Fitting a minibinder to a response regulator receiver protein

The surface covered by this binder runs from one helix of the target, across an exposed strand, to a second helix. It mixes leucines and aromatic rings with polar side chains and accessible backbone. The target is a response regulator receiver protein from Gracilinema caldarium, and the 72-residue minibinder meets it with its own second and third helices.

Target sequence: MVQHGSILLVEDDLSQQEYLEMILERLDISADIAGTKKEAQYLLETSITTNSPYKLIILDILLPDGTGSELLQMIRTDPMYKEVYQPTKIIMLTALDDLKYTAGSFAQECDFYLTKPIQKEQFLSLLNFIKIV

Starting binder: MKELIKKFEKAKKEGDIVALMQLIQLFLTQATKYKDTEVGKRYLELFESAKRFFRKTAQELHKENLNEKLNN

In silico complex, binder last:
């Protein structure tokens, strides 16, 4: 069985997807990408049925069909995901100008935070800290 | 480090959630840069402390936002 250190990136902005993919590719890290909440749910469900949970999930707070906070709550509280995903680290991507209104929805449940626009040094430092690299 | 600690104390005093978020990211970057040193260990302590205050501040703001909705 081939094990991969897969990262799930949930981000609807194509420029942000490409930027993060490029950084990850240079580190030889593969990522599955979802542009919507529904796509992310499908990938997460598939990860359970194939016994291949992601080691790191990167969630944008705003998605076209919901919020990353809704996914965060599902992963951390739904019995289908809760035990399997307990060791998985979750990074929330947020904008500073939304923070007063959004932070309450994610601050307690996620492990790390990154603000947009994402600085390469901060992202690399975080990946190193999590030991993904 | 002295200047960053001053910013952190100010952010805590003022409940400045934006500054707290920025400091969380900066403290982690510095902890990684000085990994396995006493300076790095101190930055890691600051990172964890800033996360605790960010979470506390976020919870307080959440309660205020809910109260505003109920009054409106």
């Amino acid at each position: 069985m081939v094990q991969h250190g897969s990262i799930l990136l949930v981000e609807d902005d194509l420029s942000q997807q490409e930027y993060l993919e490029m950084i990850l590719e240079r580190l030889d890290i593969s990522a599955d990408i979802a542009g919507t909440k529904k796509e992310a749910q499908y990938l997460l469900e598939t990860s359970i049925t194939t016994n291949s949970p992601y080691k790191l999930i990167i969630l944008d707070i705003l998605l076209p069909d919901g919020t990353g906070s809704e996914l965060l709550q599902m992963i951390r509280t739904d019995p289908m995901y809760k035990e399997v995903y307990q060791p998985t680290k979750i990074i929330m991507l947020t904008a500073l100008d939304d923070l007063k209104y959004t932070a309450g929805s994610f601050a307690q449940e996620c492990d790390f935070y990154l603000t947009k626009p994402i600085q390469k040094e901060q992202f690399l430092s975080l990946l190193n800290f999590i030991k993904i690299v | 480090m002295k200047e960053l600690i001053k910013k952190f104390e100010k952010a805590k005093k003022e409940g400045d959630i934006v500054a707290l978020m920025q400091l969380i990211q900066l403290f982690l970057t510095q902890a990684t840069k000085y990994k396995d040193t006493e300076v790095g260990k101190r930055y890691l302590e600051l990172f964890e402390s800033a996360k605790r205050f960010f979470r506390k501040t976020a919870q307080e703001l959440h309660k205020e936002n809910l109260n505003e909705k109920l009054n409106n």

All structures and outcomes here come from computation, and none has been checked at the bench. In each trial a script makes replacements in the parent, the best binder so far, and the variant is compared with that parent. Residues mentioned with numbers up to 72 are the binder's, and higher ones are the target's.

1. What do Ile24Glu and Phe47Tyr do together? In the parent, Ile24 rests against the target's Tyr113 and Phe47 against Phe112. The variant underperforms in silico and is dropped. Glu24 hydrogen-bonds to Tyr113, while Tyr47 meets Phe129 instead of Phe112. The binder's Met21 gains contacts, but Gln25 shifts its backbone hydrogen bond from Thr115 to Tyr113. Partly burying a charge beside aromatic rings may cost more than the new bond repays.

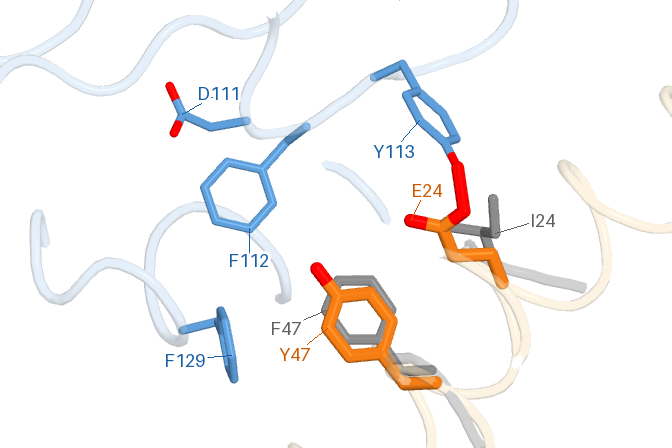
Phe47Tyr and Ile24Glu beside Phe112, Tyr113 and Phe129, with old side chains in gray, new ones in orange and target residues in blue. Only one of the repeated predictions is pictured each time, with dashes for its possible hydrogen bonds; the text goes by what most predictions agree on, which may be fewer bonds.

2. How does the binder respond to Met21Trp, Gln22Asn and Gln25Met? Met21 touches the target's Leu99, Tyr113 and Thr115, Gln22 touches Leu96, and Gln25 hydrogen-bonds to Thr115 while contacting Leu114 and Gln122. Computed binding goes down sharply, so the parent stays. No reliable bound structure emerges. Tryptophan may be too bulky here, and methionine cannot reproduce glutamine's hydrogen bonding.

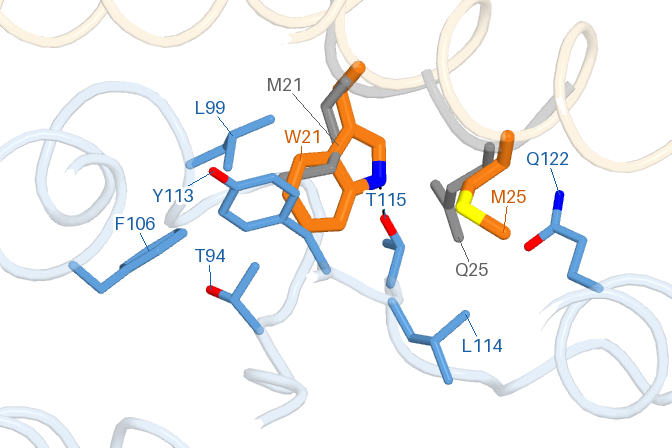
Met21Trp and Gln25Met near the target's Leu99, Tyr113, Leu114 and Thr115.

3. What follows from Thr29Gln and Lys51Glu? Thr29 lies against the target's Glu121, while Lys51 contacts Tyr113 and hydrogen-bonds to the backbone of Asp111. Predicted affinity decreases, and neither is kept. Gln29 only grazes the target. Glu51 still meets Tyr113 but cannot donate a bond to the Asp111 backbone, which the binder's Arg55 takes up instead. Placing an acid near an aspartate may add to the cost.

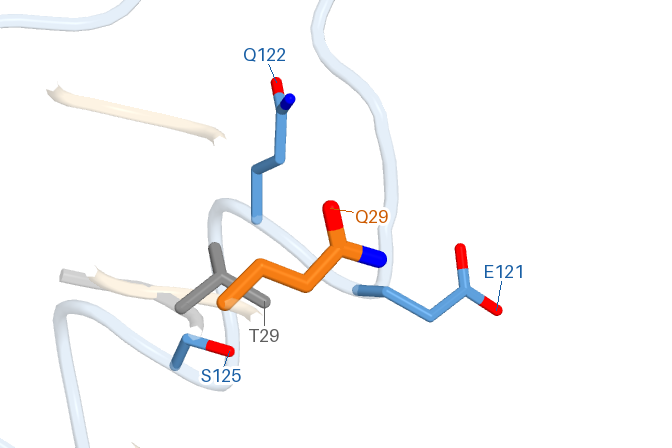
Thr29Gln with the target's Glu121, Gln122 and Ser125.

4. What happens with Val18Leu alone? Val18 sits against the target's Leu96. The modelled interface deteriorates badly, and valine stays. The variant cannot be placed on the target with confidence. Both side chains are hydrophobic, so shape is the likely issue: leucine reaches farther and may crowd a snug contact.

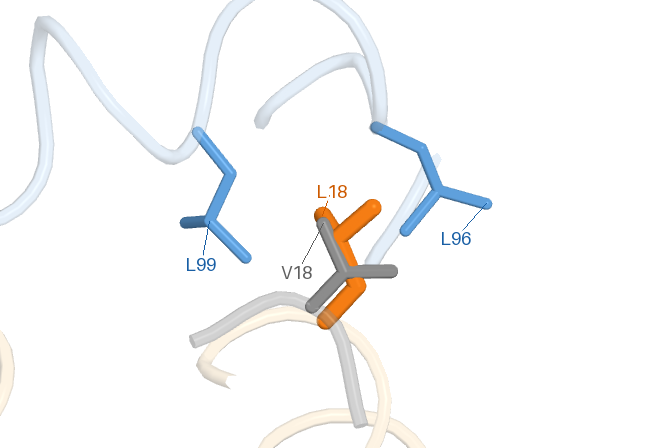
Val18Leu next to the target's Leu96 and Leu99.

5. Where do Gln25Gly, Thr29Ser and Thr32Tyr lead? Gln25 bonds to the target's Thr115, Thr29 touches Glu121, and Thr32 touches Ser125 and Asn128. Computed binding goes down, leaving the parent in place. Tyr32 keeps the same neighbors, but Gly25 and Ser29 hardly reach the target, and Lys51 loses its bond to Asp111. Removing the glutamine's hydrogen bonding is a plausible cause, and glycine may also loosen the helix.

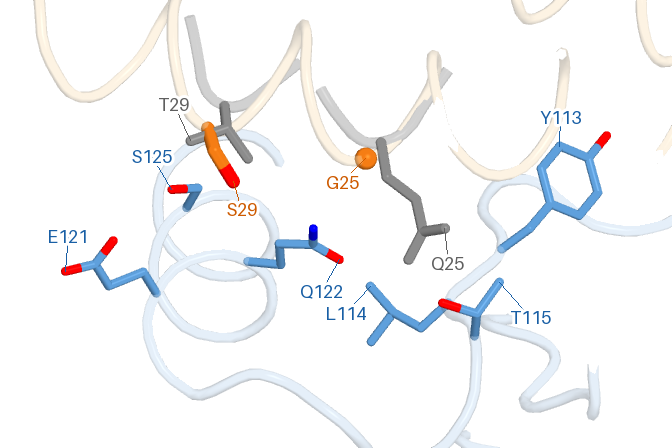
Gln25Gly and Thr29Ser facing the target's Thr115, Glu121, Gln122 and Ser125.

6. What is the effect of Thr32Val? Thr32 contacts Ser125 and Asn128 on a target helix. The variant outperforms the parent in silico and takes its place. Val32 retains those contacts and adds Phe129. Valine has nearly the shape of threonine, with a methyl in place of the hydroxyl, which probably suits the neighboring aromatic ring.

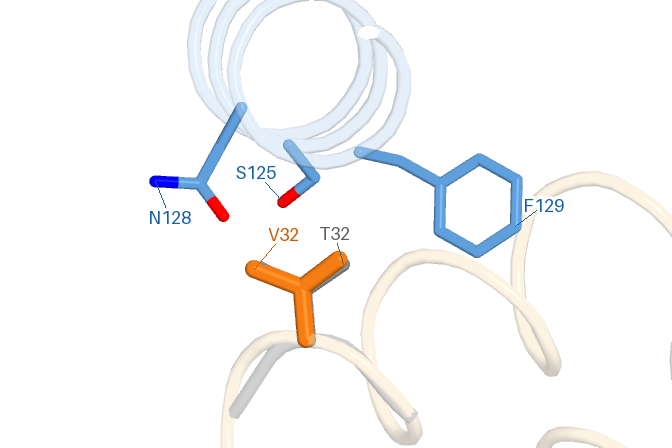
Thr32Val with the target's Ser125, Asn128 and Phe129.

7. Does Asn65Arg make a difference? In the current parent, Asn65 only brushes the target's Lys100 and Tyr101. Predicted affinity is essentially unchanged, and asparagine is retained. Arg65 skims Tyr101, and the binder's Ile17 picks up contact with Lys100. At this edge of the interface, the longer side chain seems to find little to hold.

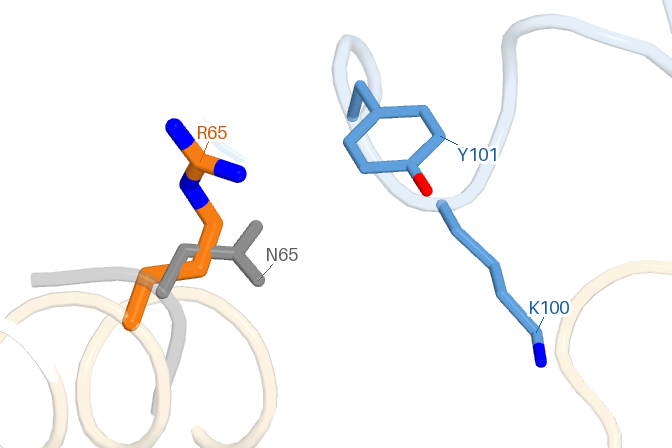
Asn65Arg near the target's Lys100 and Tyr101.

8. How do Val32Thr, Ala58Phe and His62Gln fare? Val32 touches the target's Ser125, Asn128 and Phe129, Ala58 sits against Ala103, and His62 lightly meets Gly104. Computed binding falls steeply, with no dependable bound arrangement, and the set is discarded. The starting design docks with Thr32, so that reversal is unlikely to be the whole story. A phenyl ring in an alanine-to-alanine contact is the stronger suspect.

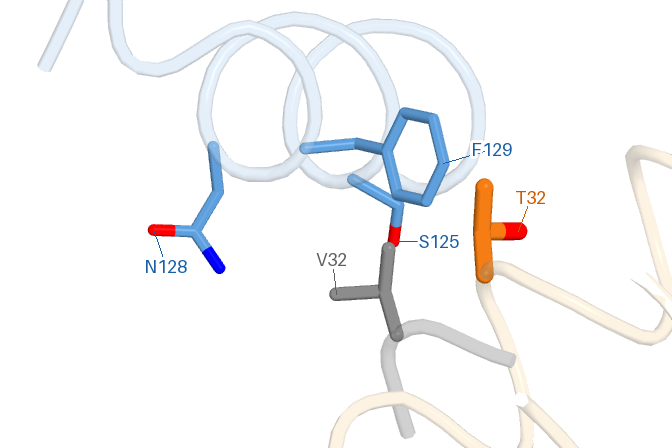
Val32Thr beside the target's Ser125, Asn128 and Phe129.

9. What comes of pairing Gln22Ile with His62Lys? Gln22 leans on the target's Leu96, and His62 is just within reach of Gly104. The modelled interface improves, and both replacements enter the parent. Ile22 gives Leu96 a fully hydrophobic partner, while Lys62 settles against Gly104, perhaps because its flexible chain can follow the helix surface. Either or both could account for the gain.

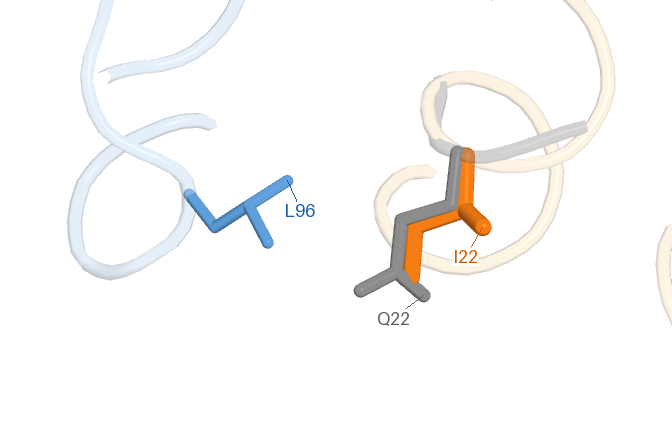
Gln22Ile and the target's Leu96.

10. What do Thr29Glu and Arg55Phe bring? Thr29 now touches the target's Glu121 and Ser125. Arg55 lies along Ala107 and Gln108 and hydrogen-bonds to Tyr113 and the backbones of Ala107 and Cys110. Predicted affinity decreases greatly, and the parent stands. No trustworthy complex is obtained. Phenylalanine cannot supply arginine's side-chain bonds, and Glu29 would put like charges together at Glu121.

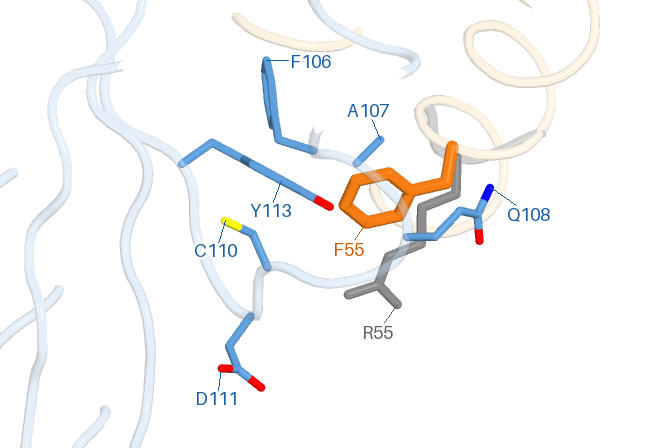
Arg55Phe, overlaid on the parent's pose, with the target's Ala107, Gln108, Cys110 and Tyr113.

11. How do Ala58Glu and Leu61Phe affect the third helix's contacts? Ala58 meets the target's Ala103, and Leu61 meets Lys100. The variant underperforms by a wide margin in silico and is set aside. Its position on the target is uncertain. Glutamate would bring both bulk and charge into a small nonpolar contact, though its effect cannot be separated from that of Phe61.

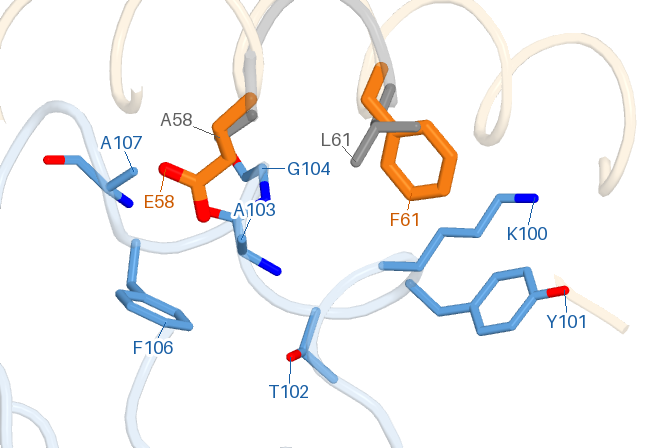
Ala58Glu and Leu61Phe, overlaid on the parent's pose, near the target's Lys100, Ala103 and Gly104.

12. And what about Ala58Met with Leu61Ile? The same contacts, with the target's Ala103 and Lys100, are involved. Computed binding again drops a long way, no convincing docking is found, and the parent is kept. Phenylalanine, glutamate and methionine at 58 have all accompanied large losses. That suggests a size limit, although none was tried alone.

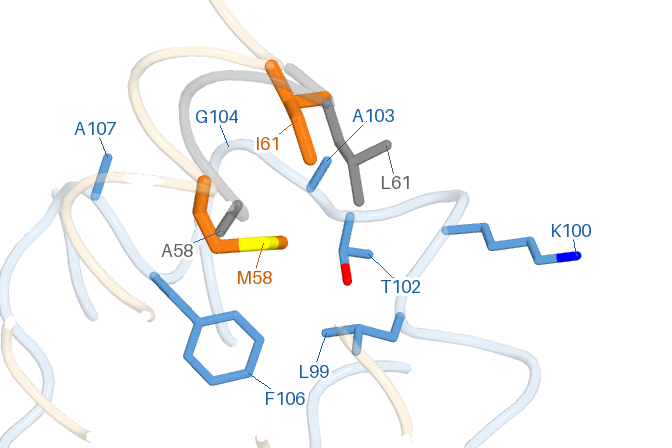
Ala58Met and Leu61Ile opposite the target's Lys100, Ala103 and Ala107.

13. What results from Phe47His, Leu61Tyr and Asn67Gly? Phe47 lies against the target's Phe112 and Phe129, Leu61 touches Lys100, and Asn67 has no lasting target contact. The modelled interface deteriorates severely, and nothing carries forward. Without a reliable structure the cause is open, but polar histidine may be a poor partner for two phenylalanines, and glycine could weaken the helix.

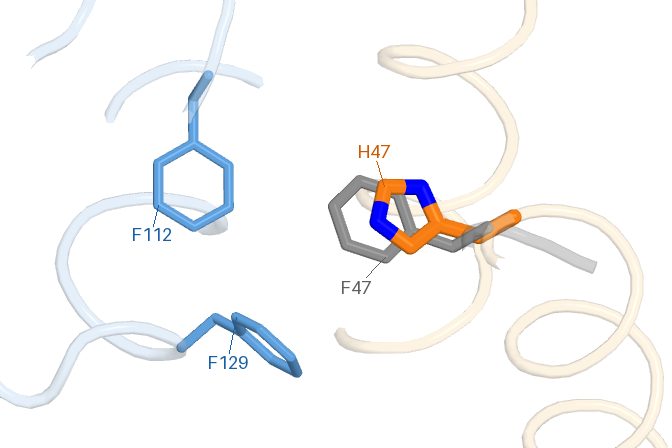
Phe47His with the target's Phe112 and Phe129.

14. How does the pair Val32Lys and Lys35Leu behave? Val32 contacts the target's Ser125, Asn128 and Phe129, while Lys35, in a binder loop, sits near the like charge of Lys131. Predicted affinity decreases steeply, so the parent remains. The binding geometry is unresolved. Any relief of repulsion at 35 is probably outweighed by a long, charged side chain in valine's compact space.

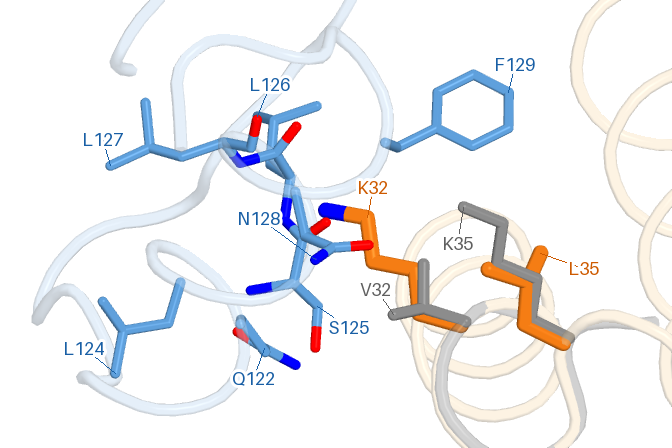
Val32Lys and Lys35Leu, overlaid on the parent's pose, near the target's Ser125, Asn128 and Phe129.

15. What changes with Ile24Trp and Lys35Tyr? Ile24 touches the target's Tyr113, and Lys35 is close to Lys131. This variant underperforms in silico and is not adopted. Trp24 reaches Phe112 as well as Tyr113, while Tyr35 finds no steady partner. Elsewhere, Gln25 loses contact with Leu114, Thr29 with Ser125 and Lys51 with Tyr113. The large ring may win its own contact by displacing its neighbors.

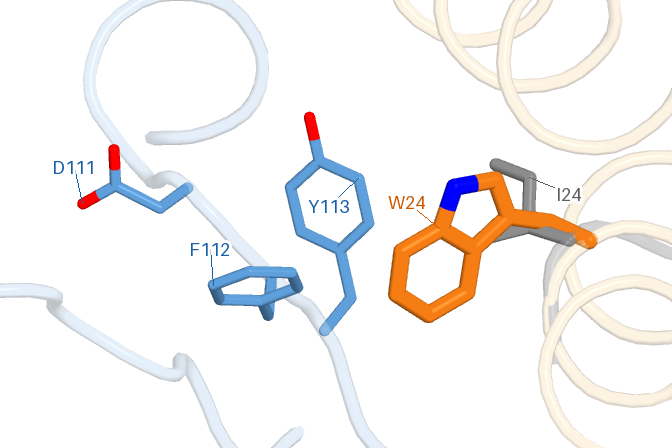
Ile24Trp beside the target's Asp111, Phe112 and Tyr113.

16. What do Ile24Val, Ala31Ser and Leu61Tyr add up to? Ile24 rests on the target's Tyr113, Ala31 makes no consistent contact, and Leu61 rests on Lys100. Computed binding goes up, and all three pass into the new parent. Val24 and Tyr61 keep the same partners, Ser31 grazes Phe129, and the binder's Met21 now reaches Phe106. The smaller valine may let the helix settle closer, but no single replacement can be credited. Tyr61 also appears in trial 13, so that loss probably involves its companions.

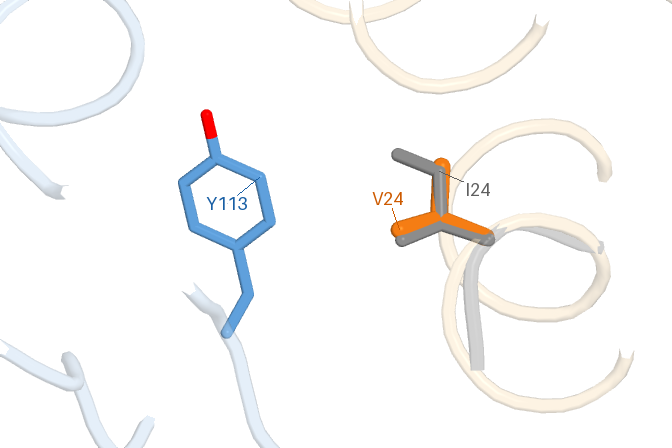
Ile24Val against the target's Tyr113.

17. What happens with Lys51Glu and Arg55Pro? Lys51 hydrogen-bonds to the target's Asp111 backbone, and Arg55 to Tyr113 and the backbones of Ala107, Gln108 and Cys110. The modelled interface deteriorates drastically, with no credible bound structure, and the parent is unchanged. Glu51 allows docking in trial 3, which points toward proline: it removes arginine's bonding and tends to disrupt a helix.

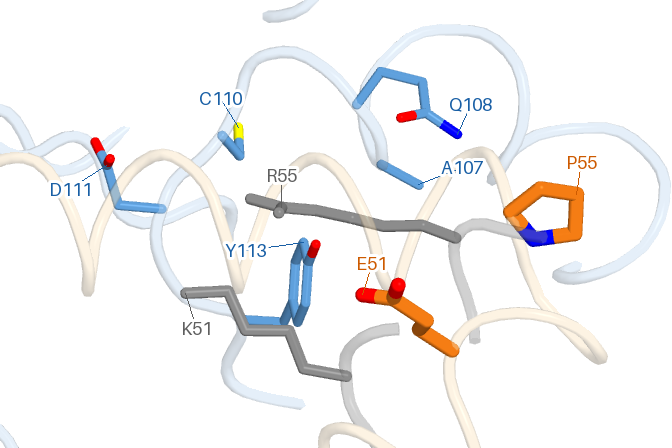
Arg55Pro and Lys51Glu, overlaid on the parent's pose, with the target's Ala107, Cys110, Asp111 and Tyr113.

The best design overall comes from trial 16 and carries Gln22Ile, Ile24Val, Ala31Ser, Thr32Val, Leu61Tyr and His62Lys. It far outperforms the starting binder in silico, and its interface is predicted with confidence.

Final binder: MKELIKKFEKAKKEGDIVALMILVQLFLTQSVKYKDTEVGKRYLELFESAKRFFRKTAQEYKKENLNEKLNN

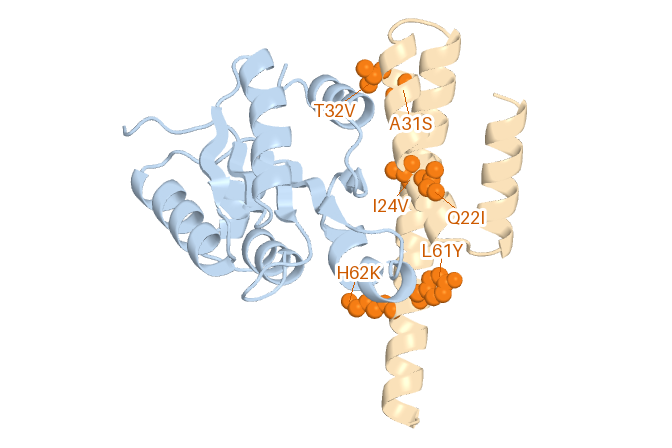
The final complex, with the target in pale blue, the binder in pale orange and side chains that differ from the start as orange spheres.

For this target, the predictions favor closely fitted hydrophobic side chains. The binder's Val18 and Ile22 cover the target's Leu96, while Met21 and Phe54 share Leu99, Phe106 and Tyr113, with a compact Val24 also on Tyr113. Leu28, Val32, Leu44 and Phe47 gather around the target's Phe129. Along the target helix bearing Lys100, Ala103 and Gly104, the favored arrangement is Tyr61, a small Ala58 and Lys62.

The predictions also favor keeping the polar side chains that bond to the target's backbone: Gln25 for Thr115, Lys51 for Asp111, and Arg55 for Ala107 and Cys110. They argue against lengthening Val18 and, less directly because those replacements come in groups, against bulk at 21, 24 or 58, charge at 24 or 32, acids at 29 or 51, and glycine or proline in the contacting helices.